Nanobody designs against bacterial arsenate reductase ArsC

Target, ArsC: MPGAPRVLFVCVENSCRSQLAEAFAIIHGDSMIEAKSAGSQPAGAINPKAAESMRELGYDLRSHRSKPLSSVLDTDYDIVVSMGCGDDLAAIRTEEVVTWDIPDPKQMNIDDFREVRDLIESQVKSLIAELSRGEEIED

Starting nanobody binder, numbered sequentially along the chain: QVQLQESGGGLVQPGGSLRLSCAASGDISRFYNMGWYRQSPGKQRELVATITSGGYTLHVYSVKGRFTISRENAKNAWYLQMNSLKPEDTGVYYCHAARYFSSESWGQGTQVTVSS

Folding the sequences together gives this model.
């Protein structure tokens, strides 16, 4: 079997939601998953509010890059997670595509932004737990 | 496949309240989404509220402060308490659940009508 499960997080701009998800996967995954992120219409920059909200948690998001879907096509994924992106994901090779219905926080005030950040963290932890549970089952 | 069944819909006057229930045929503790959607006549189905396996809730702006989603894992059920109902809340309400590496599940829908 190949290494750790591979996860791709996708949103429209890859500047907020998918970057937060990738960051939390790095923080909580501890080599149990391999995570990347991309955007269907990448902004080219990390949203400053996303960077600040993650700095509050001790994580430097400015080391991340907003990237197009074309930059992540060289990998087969176990799961692709779409967050508010309705764009065509057909070029991505994956076992499963799921949607997290998470509103775009770009225009939210900082308190509402933090609520979305924490919801994304909860979802990432749940995903990691589910993928780790599969490794514990002998079939 | 987990089957979902809604209950609690009906006709209510503006300002009134309803409580929707979604009963699942199986264990809901591992679903990453448990939620409520609604479809008004001539419109697409839209998210109303969702609750994560970790207990975080999200309510869309149009219902925030008026609707509250909750769950009872022991009963394999989740709920939508709808207060201060408005005519624009009229529609068919669907419960929805999803688990990784499995098909998502939808209920059959329950009608909510807010009218004088």
């Amino acid at each position: 079997m190949p290494g750790a499960p591979r996860v791709l997080f996708v949103c429209v701009e890859n500047s907020c939601r998918s970057q937060l998800a990738e960051a939390f996967a790095i923080i909580h995954g501890d080599s149990m998953i391999e995570a990347k992120s991309a955007g269907s219409q990448p902004a080219g920059a990390i949203n400053p509010k996303a960077a600040e909200s993650m700095r509050e948690l001790g994580y430097d998001l400015r080391s991340h890059r907003s990237k197009p879907l074309s930059s992540v096509l060289d990998t087969d994924y176990d799961i692709v997670v779409s967050m508010g992106c309705g764009d065509d994901l057909a070029a991505i090779r994956t076992e499963e595509v799921v949607t997290w219905d998470i509103p775009d926080p770009k225009q939210m005030n900082i308190d509402d932004f933090r609520e979305v950040r924490d919801l994304i963290e909860s979802q990432v932890k749940s995903l990691i737990a589910e993928l780790s549970r599969g490794e514990e089952i002998e079939d | 496949q987990v089957q979902l069944q809604e209950s609690g819909g009906g006709l209510v006057q503006p300002g009134g309240s309803l409580r929707l229930s979604c009963a699942a045929s199986g264990d809901i503790s591992r679903f990453y989404n448990m939620g409520w959607y609604r479809q008004s006549p001539g419109k697409q189905r839209e998210l109303v509220a969702t609750i994560t396996s970790g207990g975080y809730t999200l309510h869309v702006y149009s219902v925030k402060g008026r609707f509250t989603i909750s769950r009872e894992n022991a009963k394999n059920a989740w709920y939508l308490q709808m207060n201060s109902l408005k005519p624009e809340d009229t529609g068919v309400y669907y419960c929805h659940a999803a688990r990784y590496f499995s098909s998502e599940s939808w209920g059959q829908g329950t009608q909510v009508t807010v009218s004088s």

All structures and binding effects described here are predicted by computation, not measured in a laboratory.

Design 1. The starting binder, the initial incumbent, receives two swaps: leucine 58 to phenylalanine in CDR2 and arginine 99 to proline in CDR3. Leu58 rests against target Pro103 and Leu119, while Arg99 only grazes target Glu96. The predicted effect on binding is a large impairment, and no reliable complex emerges. Proline may distort the CDR3 backbone, but the two swaps cannot be separated here.

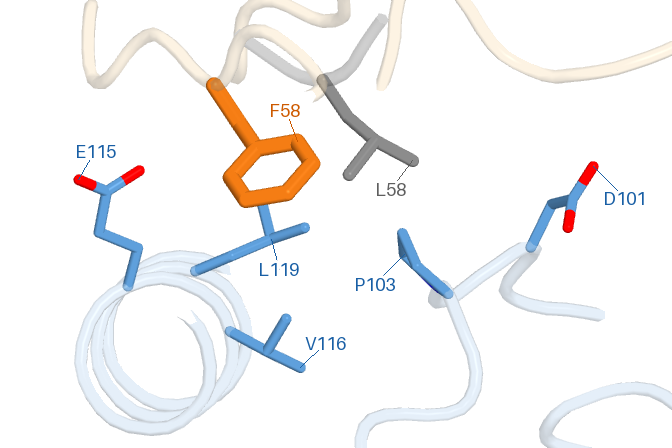
Leucine 58 to phenylalanine near target Pro103 and Leu119, with the old side chain gray, the new one orange and target residues blue. The close-ups each come from a single predicted structure, whose polar contacts are dashed; some don't hold up in repeat predictions, and the text doesn't count them.

Design 2. Tyrosine 32 to lysine in CDR1 accompanies serine 102 to lysine in CDR3. Tyr32 lies against target Val98 and Trp100 and makes a backbone hydrogen bond to target Gln123; Ser102 hardly reaches target Glu96. The variant's predicted grip is far looser than before, and its placement is uncertain. A charged lysine is plausibly a poor substitute for a ring on these hydrophobic strand residues.

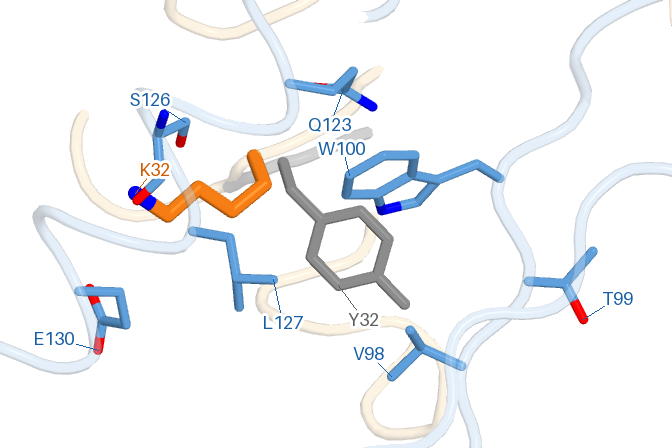
Tyrosine 32 to lysine near target Val98, Trp100 and Gln123, with the variant laid onto the earlier design's pose.

Design 3. The swaps are arginine 30 to tyrosine in CDR1 and serine 53 to histidine in CDR2. Arg30 forms a salt bridge with target Glu130 and lies against the like-charged target Arg133, while Ser53 hydrogen-bonds to target Ser126. With both swaps, the modelled binder appears to bind less tightly. Tyr30 retains only the Arg133 contact, His53 merely brushes the target, and binder Lys64 loses its salt bridge to target Asp112. The lost polar pairings probably contribute.

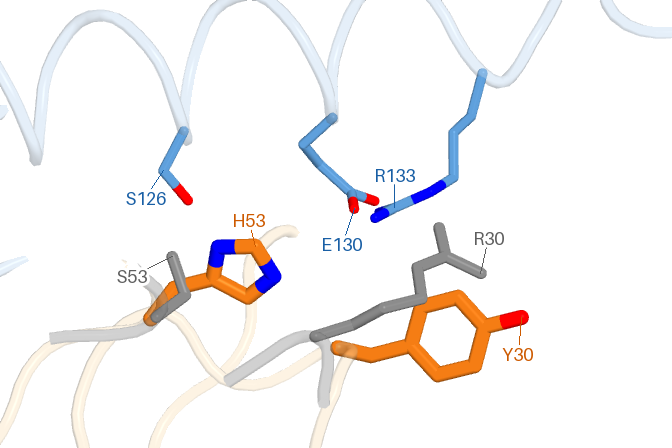
Arginine 30 to tyrosine and serine 53 to histidine, with target Ser126, Glu130 and Arg133.

Design 4. CDR3 takes arginine 99 to lysine and tyrosine 100 to leucine. Arg99 is marginal to the interface, whereas binder Tyr100 contacts target Val98, Leu127 and Glu130 and hydrogen-bonds to target Trp100. In the prediction, the pair seems to hurt binding badly, leaving no dependable pose. Because lysine preserves the charge at 99, the missing ring at 100 is the likelier cause.

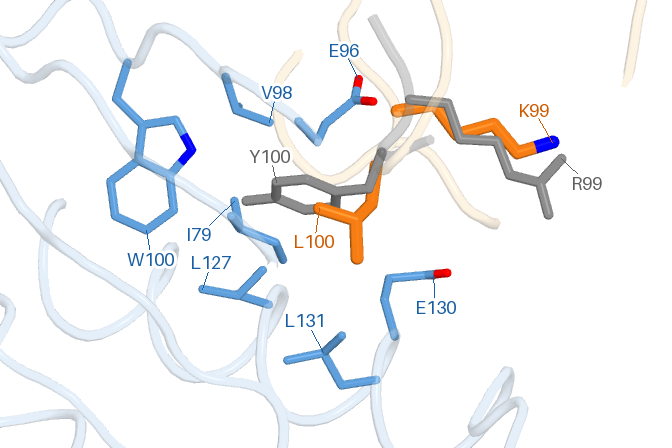
Tyrosine 100 to leucine and arginine 99 to lysine, near target Glu96, Val98, Trp100 and Leu127.

Design 5. Tyrosine 100 to leucine is now paired with threonine 52 to glutamine in CDR2. Besides removing the ring beside target Val98 and Leu127, this replaces Thr52, which hydrogen-bonds to target Ser122 and touches target Gln123. Predicted affinity stands far below the incumbent's, again without a settled pose. Leucine may cover too little of the surface between the target's strands and helix, although Gln52 could also be responsible.

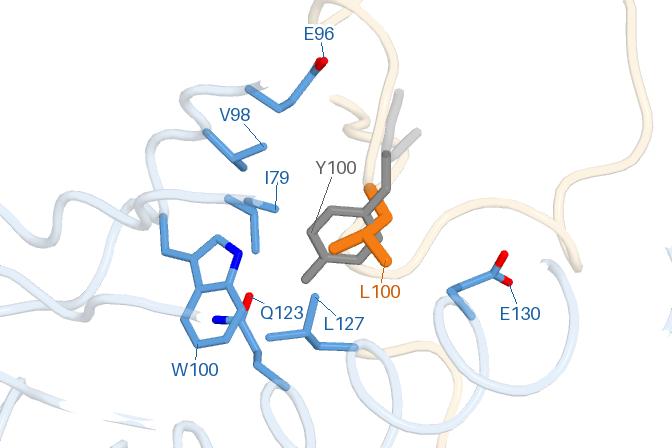
Tyrosine 100 to leucine among target Val98, Trp100, Leu127 and Glu130.

Design 6. Arginine 30 to aspartate reverses the charge beside target Glu130 and Arg133, and leucine 58 to isoleucine reshapes the side chain on target Pro103 and Leu119. The model suggests that affinity stays about where it was, so the incumbent is retained. Ile58 keeps both contacts, but Asp30 makes no lasting one. The binder also loses the bonds from Thr52 to target Ser122 and Lys64 to target Glu115. Arg30's salt bridge may be dispensable, perhaps because repulsion from Arg133 offsets it.

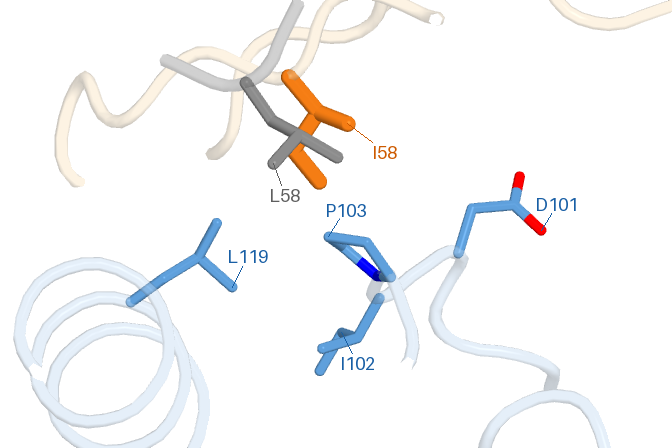
Leucine 58 to isoleucine beside target Pro103 and Leu119.

Design 7. Leucine 58 to phenylalanine is combined with tyrosine 100 to phenylalanine. Leu58 touches target Pro103 and Leu119; Tyr100 touches target Val98, Leu127 and Glu130 and hydrogen-bonds to target Trp100. The predicted effect is a large improvement, and this design becomes the incumbent. Phe58 adds target Glu115 and Val116 to leucine's contacts. Phe100 gives up the hydrogen bond and sits against target Ile79, Trp100, Ser126, Leu127 and Glu130. Binder Asn33 gains a hydrogen bond to target Gln123 as Tyr32 loses one, and Tyr56 gains one to the target Glu115 backbone. Broader nonpolar packing probably helps, though neither swap can be credited alone. In hindsight, proline is the likelier problem in design 1.

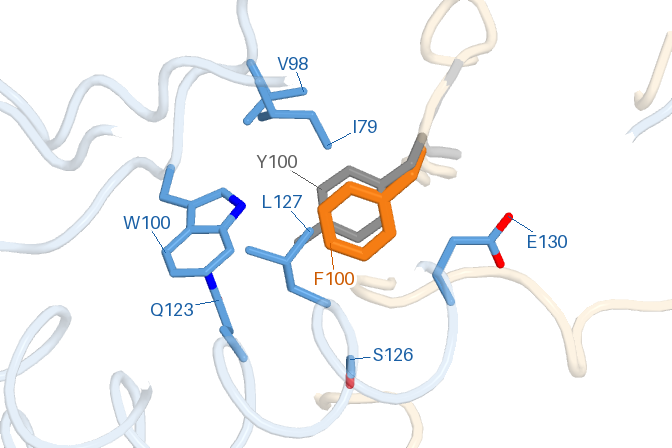
Tyrosine 100 to phenylalanine among target Ile79, Trp100, Leu127 and Glu130.

Design 8. The incumbent, now carrying Phe58 and Phe100, receives arginine 30 to tyrosine and threonine 52 to glutamine. Arg30 pairs with target Glu130, and Thr52 both touches and hydrogen-bonds to target Ser122. The variant's computed grip is much looser than before. Tyr30 holds no steady contact, while Gln52 bonds to target Gln123 instead of Ser122, and binder Asn33 loses its own bond to Gln123. The longer side chain at 52 may disrupt this close polar network.

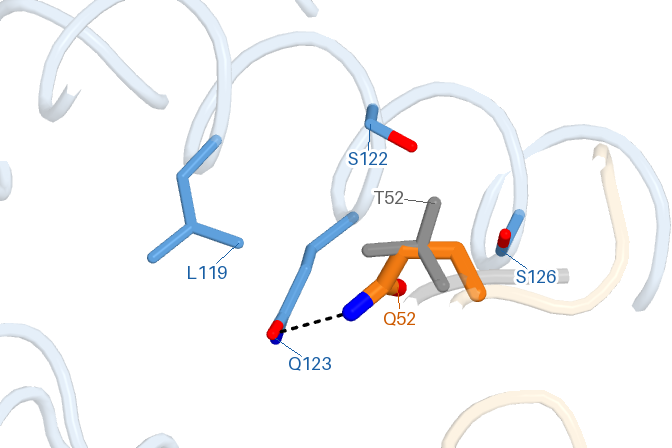
Threonine 52 to glutamine beside target Ser122 and Gln123.

Design 9. The swaps are tyrosine 32 to threonine and phenylalanine 58 to tyrosine. Tyr32 leans on target Trp100, and Phe58 covers target Pro103, Glu115, Val116 and Leu119. The modelled binder appears to bind far less tightly. Tyr58 keeps the same partners, whereas Thr32 scarcely reaches target Gln123, and the bond from binder Asn33 to that residue disappears. Lost packing on Trp100 is the more visible explanation, though the added hydroxyl at 58 may also carry a cost.

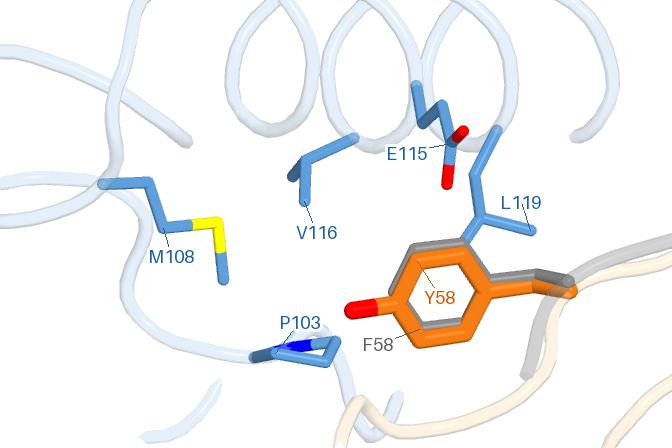
Phenylalanine 58 to tyrosine near target Pro103, Glu115, Val116 and Leu119.

Design 10. CDR2 takes glycine 54 to aspartate and tyrosine 56 to isoleucine. Gly54 only skims target Ser122. Tyr56 lies along target Asp118, Leu119 and Ser122 and hydrogen-bonds to the target Glu115 backbone. In the prediction, the pair seems to help binding, and the design becomes the incumbent. Asp54 hydrogen-bonds to Ser122, and Ile56 keeps the Asp118 and Ser122 contacts. Binder Tyr32 now also rests on target Gln123, and framework Leu47 on target Pro103. The new hydrogen bond and a compact side chain at 56 may together seat the loop better on the helix.

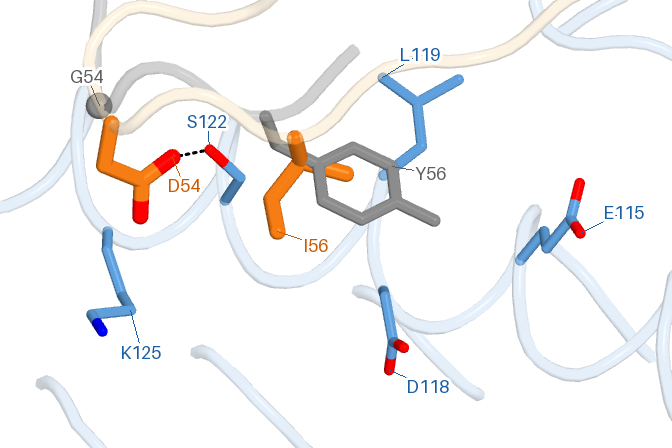
Tyrosine 56 to isoleucine and glycine 54 to aspartate, near target Asp118, Leu119 and Ser122.

Design 11. With Asp54 and Ile56 carried forward, the swaps are tyrosine 32 to glycine and phenylalanine 101 to leucine. Tyr32 now hydrogen-bonds to target Trp100 and contacts both it and Gln123. In CDR3, Phe101 spans target Ile79, Glu96, Glu130, Leu131 and Ile137. Predicted affinity falls far below the incumbent's. Gly32 barely reaches Gln123, and Leu101 retains only Glu130. Removing both rings probably leaves hydrophobic target surface uncovered at each site.

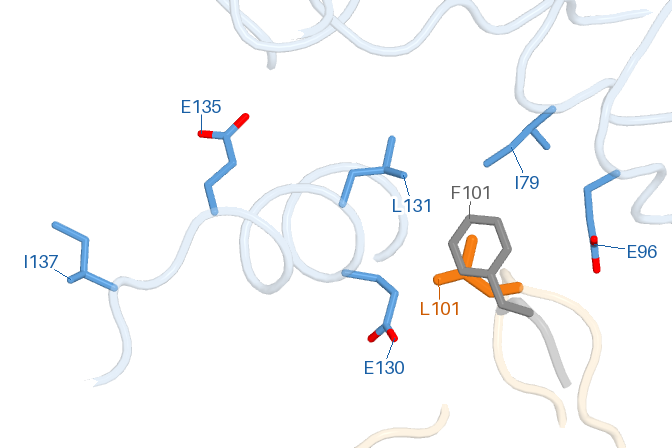
Phenylalanine 101 to leucine near target Ile79, Glu130, Leu131 and Ile137.

Design 12. Tyrosine 32 to methionine accompanies phenylalanine 100 to glutamine. Tyr32 engages target Trp100 and Gln123, while Phe100 contacts target Trp100, Ser126, Leu127 and Glu130. The model suggests that the pair leaves affinity lower than before. Met32 preserves the packing but not the hydrogen bond. Gln100 keeps much of the packing and bonds to target Trp100, Ser126 and the Gln123 backbone, while binder Ser53 loses its bond to Ser126. The new polar bonds apparently do not compensate for the two rings.

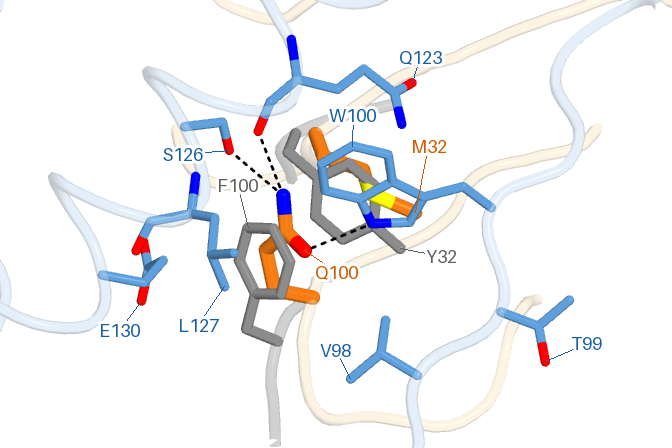
Phenylalanine 100 to glutamine and tyrosine 32 to methionine, with target Trp100, Gln123, Ser126 and Leu127.

Design 13. Tyrosine 32 to phenylalanine removes a hydroxyl from the residue bonded to target Trp100, and threonine 52 to serine removes a methyl from the residue against target Ser122. The predicted effect is a large impairment. Phe32 touches target Val98, Trp100 and Gln123 without a hydrogen bond, and Ser52 keeps its bond but loses its packing. Either small group may matter, although the contacts hardly explain so large a drop.

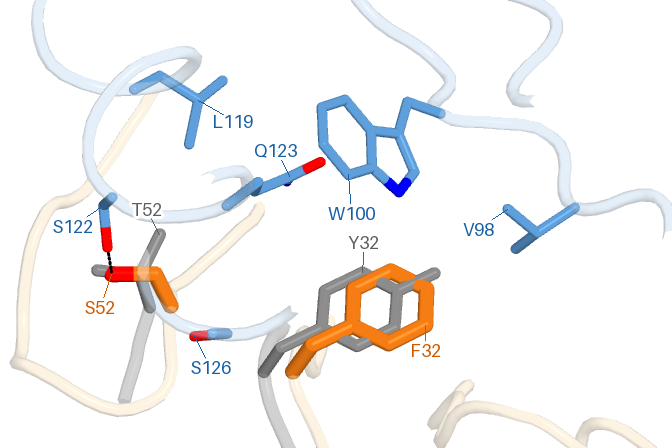
Tyrosine 32 to phenylalanine and threonine 52 to serine, near target Trp100, Ser122 and Gln123.

Design 14. The swaps are threonine 52 to tyrosine and isoleucine 56 to proline. Both original residues touch target Ser122, and Ile56 also contacts target Asp118. The variant's predicted grip is far looser than before, with no trustworthy pose. Tyrosine may be too bulky this close to the helix, and proline may bend CDR2 out of position.

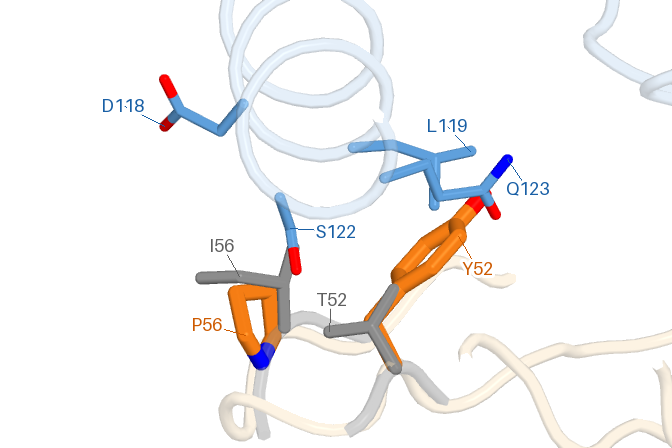
Threonine 52 to tyrosine and isoleucine 56 to proline near target Asp118 and Ser122, with the variant laid onto the earlier design's pose.

Design 15. Tyrosine 32 to glutamine alters the contact with target Trp100 and Gln123, and phenylalanine 101 to tyrosine alters the ring spanning target Ile79, Leu131 and their neighbours. The modelled binder appears to bind much less tightly. Gln32 keeps tyrosine's contacts and adds a bond to the Gln123 backbone, but Tyr101 touches only Ile79. Reduced packing at 101 may contribute, as may the missing ring at 32.

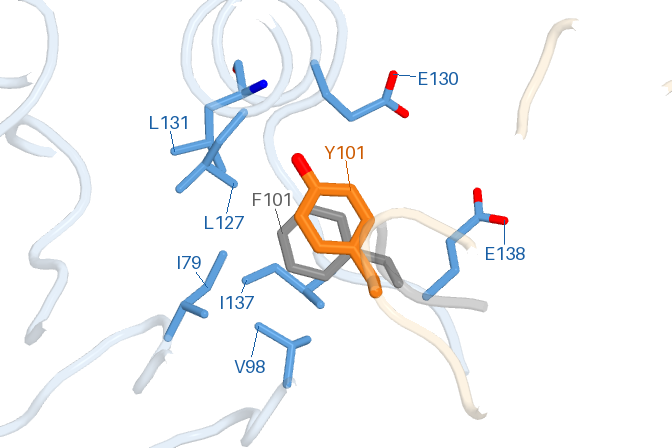
Phenylalanine 101 to tyrosine near target Ile79, Leu127, Leu131 and Ile137.

Design 16. Tyrosine 32 to asparagine joins threonine 52 to leucine, replacing the residues that hydrogen-bond to target Trp100 and Ser122, respectively. In the prediction, the pair seems to hurt binding severely, and the complex cannot be placed with confidence. Leucine has no hydroxyl for Ser122, and asparagine is probably too short to cover Trp100.

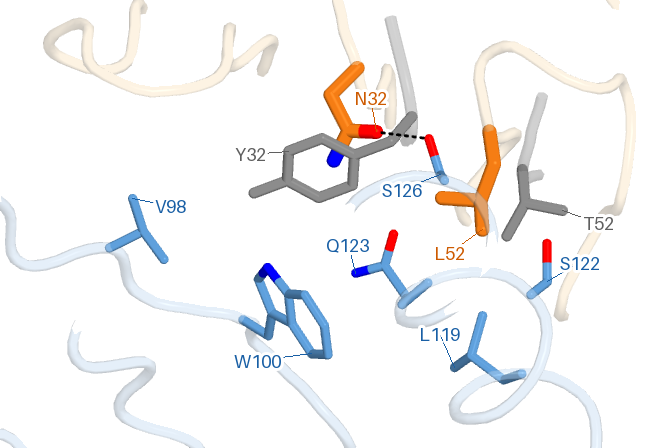
Threonine 52 to leucine and tyrosine 32 to asparagine, with target Trp100, Ser122 and Gln123.

Design 17. Phenylalanine 58 to leucine restores the starting residue at the site around target Pro103 and Leu119. Phenylalanine 101 to isoleucine replaces the ring reaching from target Ile79 to Ile137. Predicted affinity stands far below the incumbent's. Leu58 loses target Glu115, Ile101 keeps only Ile79, and binder Phe100 slips off target Ser126. The aliphatic side chains probably cannot cover as much surface as the rings.

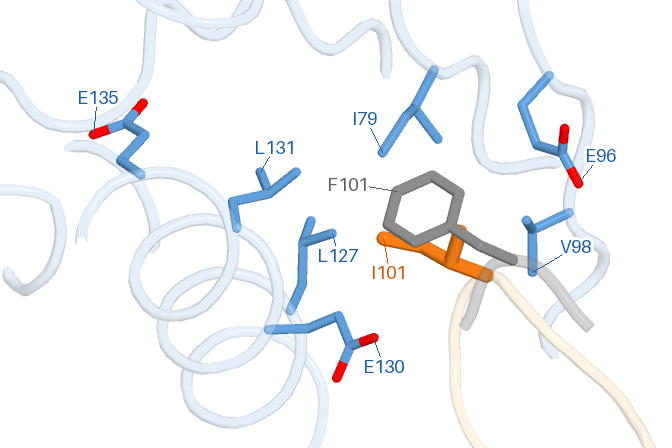
Phenylalanine 101 to isoleucine near target Ile79, Glu96, Glu130 and Leu131.

Design 18. CDR3 takes phenylalanine 100 to threonine and phenylalanine 101 to tyrosine. Phe100 lies between target Trp100 and Leu127, and Phe101 between target Ile79 and Leu131. The model suggests that affinity ends up far lower than before. Thr100 hydrogen-bonds to target Trp100 and Ser126. Tyr101 packs widely this time and bonds to the target Glu135 backbone, so its hydroxyl does not always prevent packing. However, binder Tyr32 loses its packing on Trp100, and Ser53 its bond to Ser126. Shrinking residue 100 may shift the binder at its neighbours' expense.

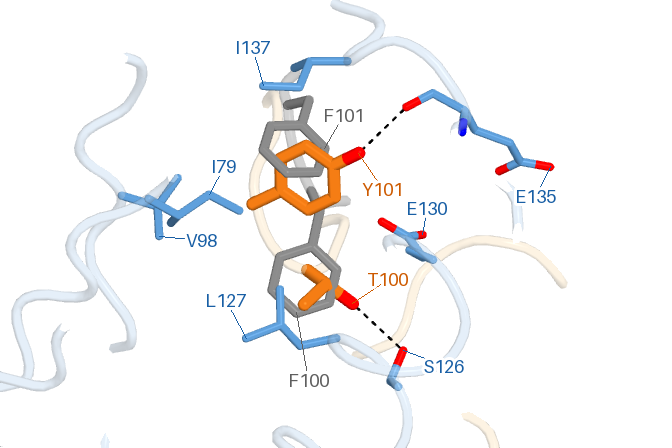
Phenylalanine 101 to tyrosine and phenylalanine 100 to threonine near target Ile79, Ser126 and Leu127, with the old binder laid onto the new pose.

Design 10 is the best overall, with a confidently modelled interface and predicted binding far stronger than the starting binder's. It carries glycine 54 to aspartate, tyrosine 56 to isoleucine, leucine 58 to phenylalanine and tyrosine 100 to phenylalanine.

Final binder: QVQLQESGGGLVQPGGSLRLSCAASGDISRFYNMGWYRQSPGKQRELVATITSDGITFHVYSVKGRFTISRENAKNAWYLQMNSLKPEDTGVYYCHAARFFSSESWGQGTQVTVSS

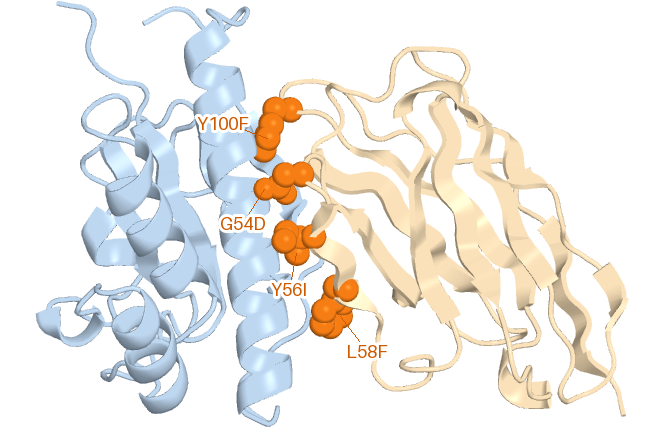
The final complex, with the target pale blue, the binder pale orange and side chains that differ from the start as orange spheres.

For this target, the predictions favor aromatic rings over the hydrophobic surfaces. Binder Phe100 and Phe101 cover the region where target strand residues Ile79 and Trp100 meet helix residues Leu127 and Leu131. Binder Tyr32 offers target Trp100 both a ring and a hydrogen bond, and Phe58 covers target Pro103, Val116 and Leu119.

Along the target helix, the predictions favor compact side chains: binder Thr52 and Asp54 bonding to target Ser122, Ser53 to Ser126 and Asn33 to Gln123, with Ile56 against Asp118. Framework Tyr37 and Lys64 retain polar links to target Asp101 and to Asp112 and Glu115, respectively. Binder Arg30 appears less essential.

The predictions disfavor replacing Tyr32 or Thr52, even conservatively, putting non-aromatic residues at binder positions 100 or 101 or tyrosine at 101, and introducing proline at 56 or 99. Because every design changes two residues, these preferences are inferences from paired swaps.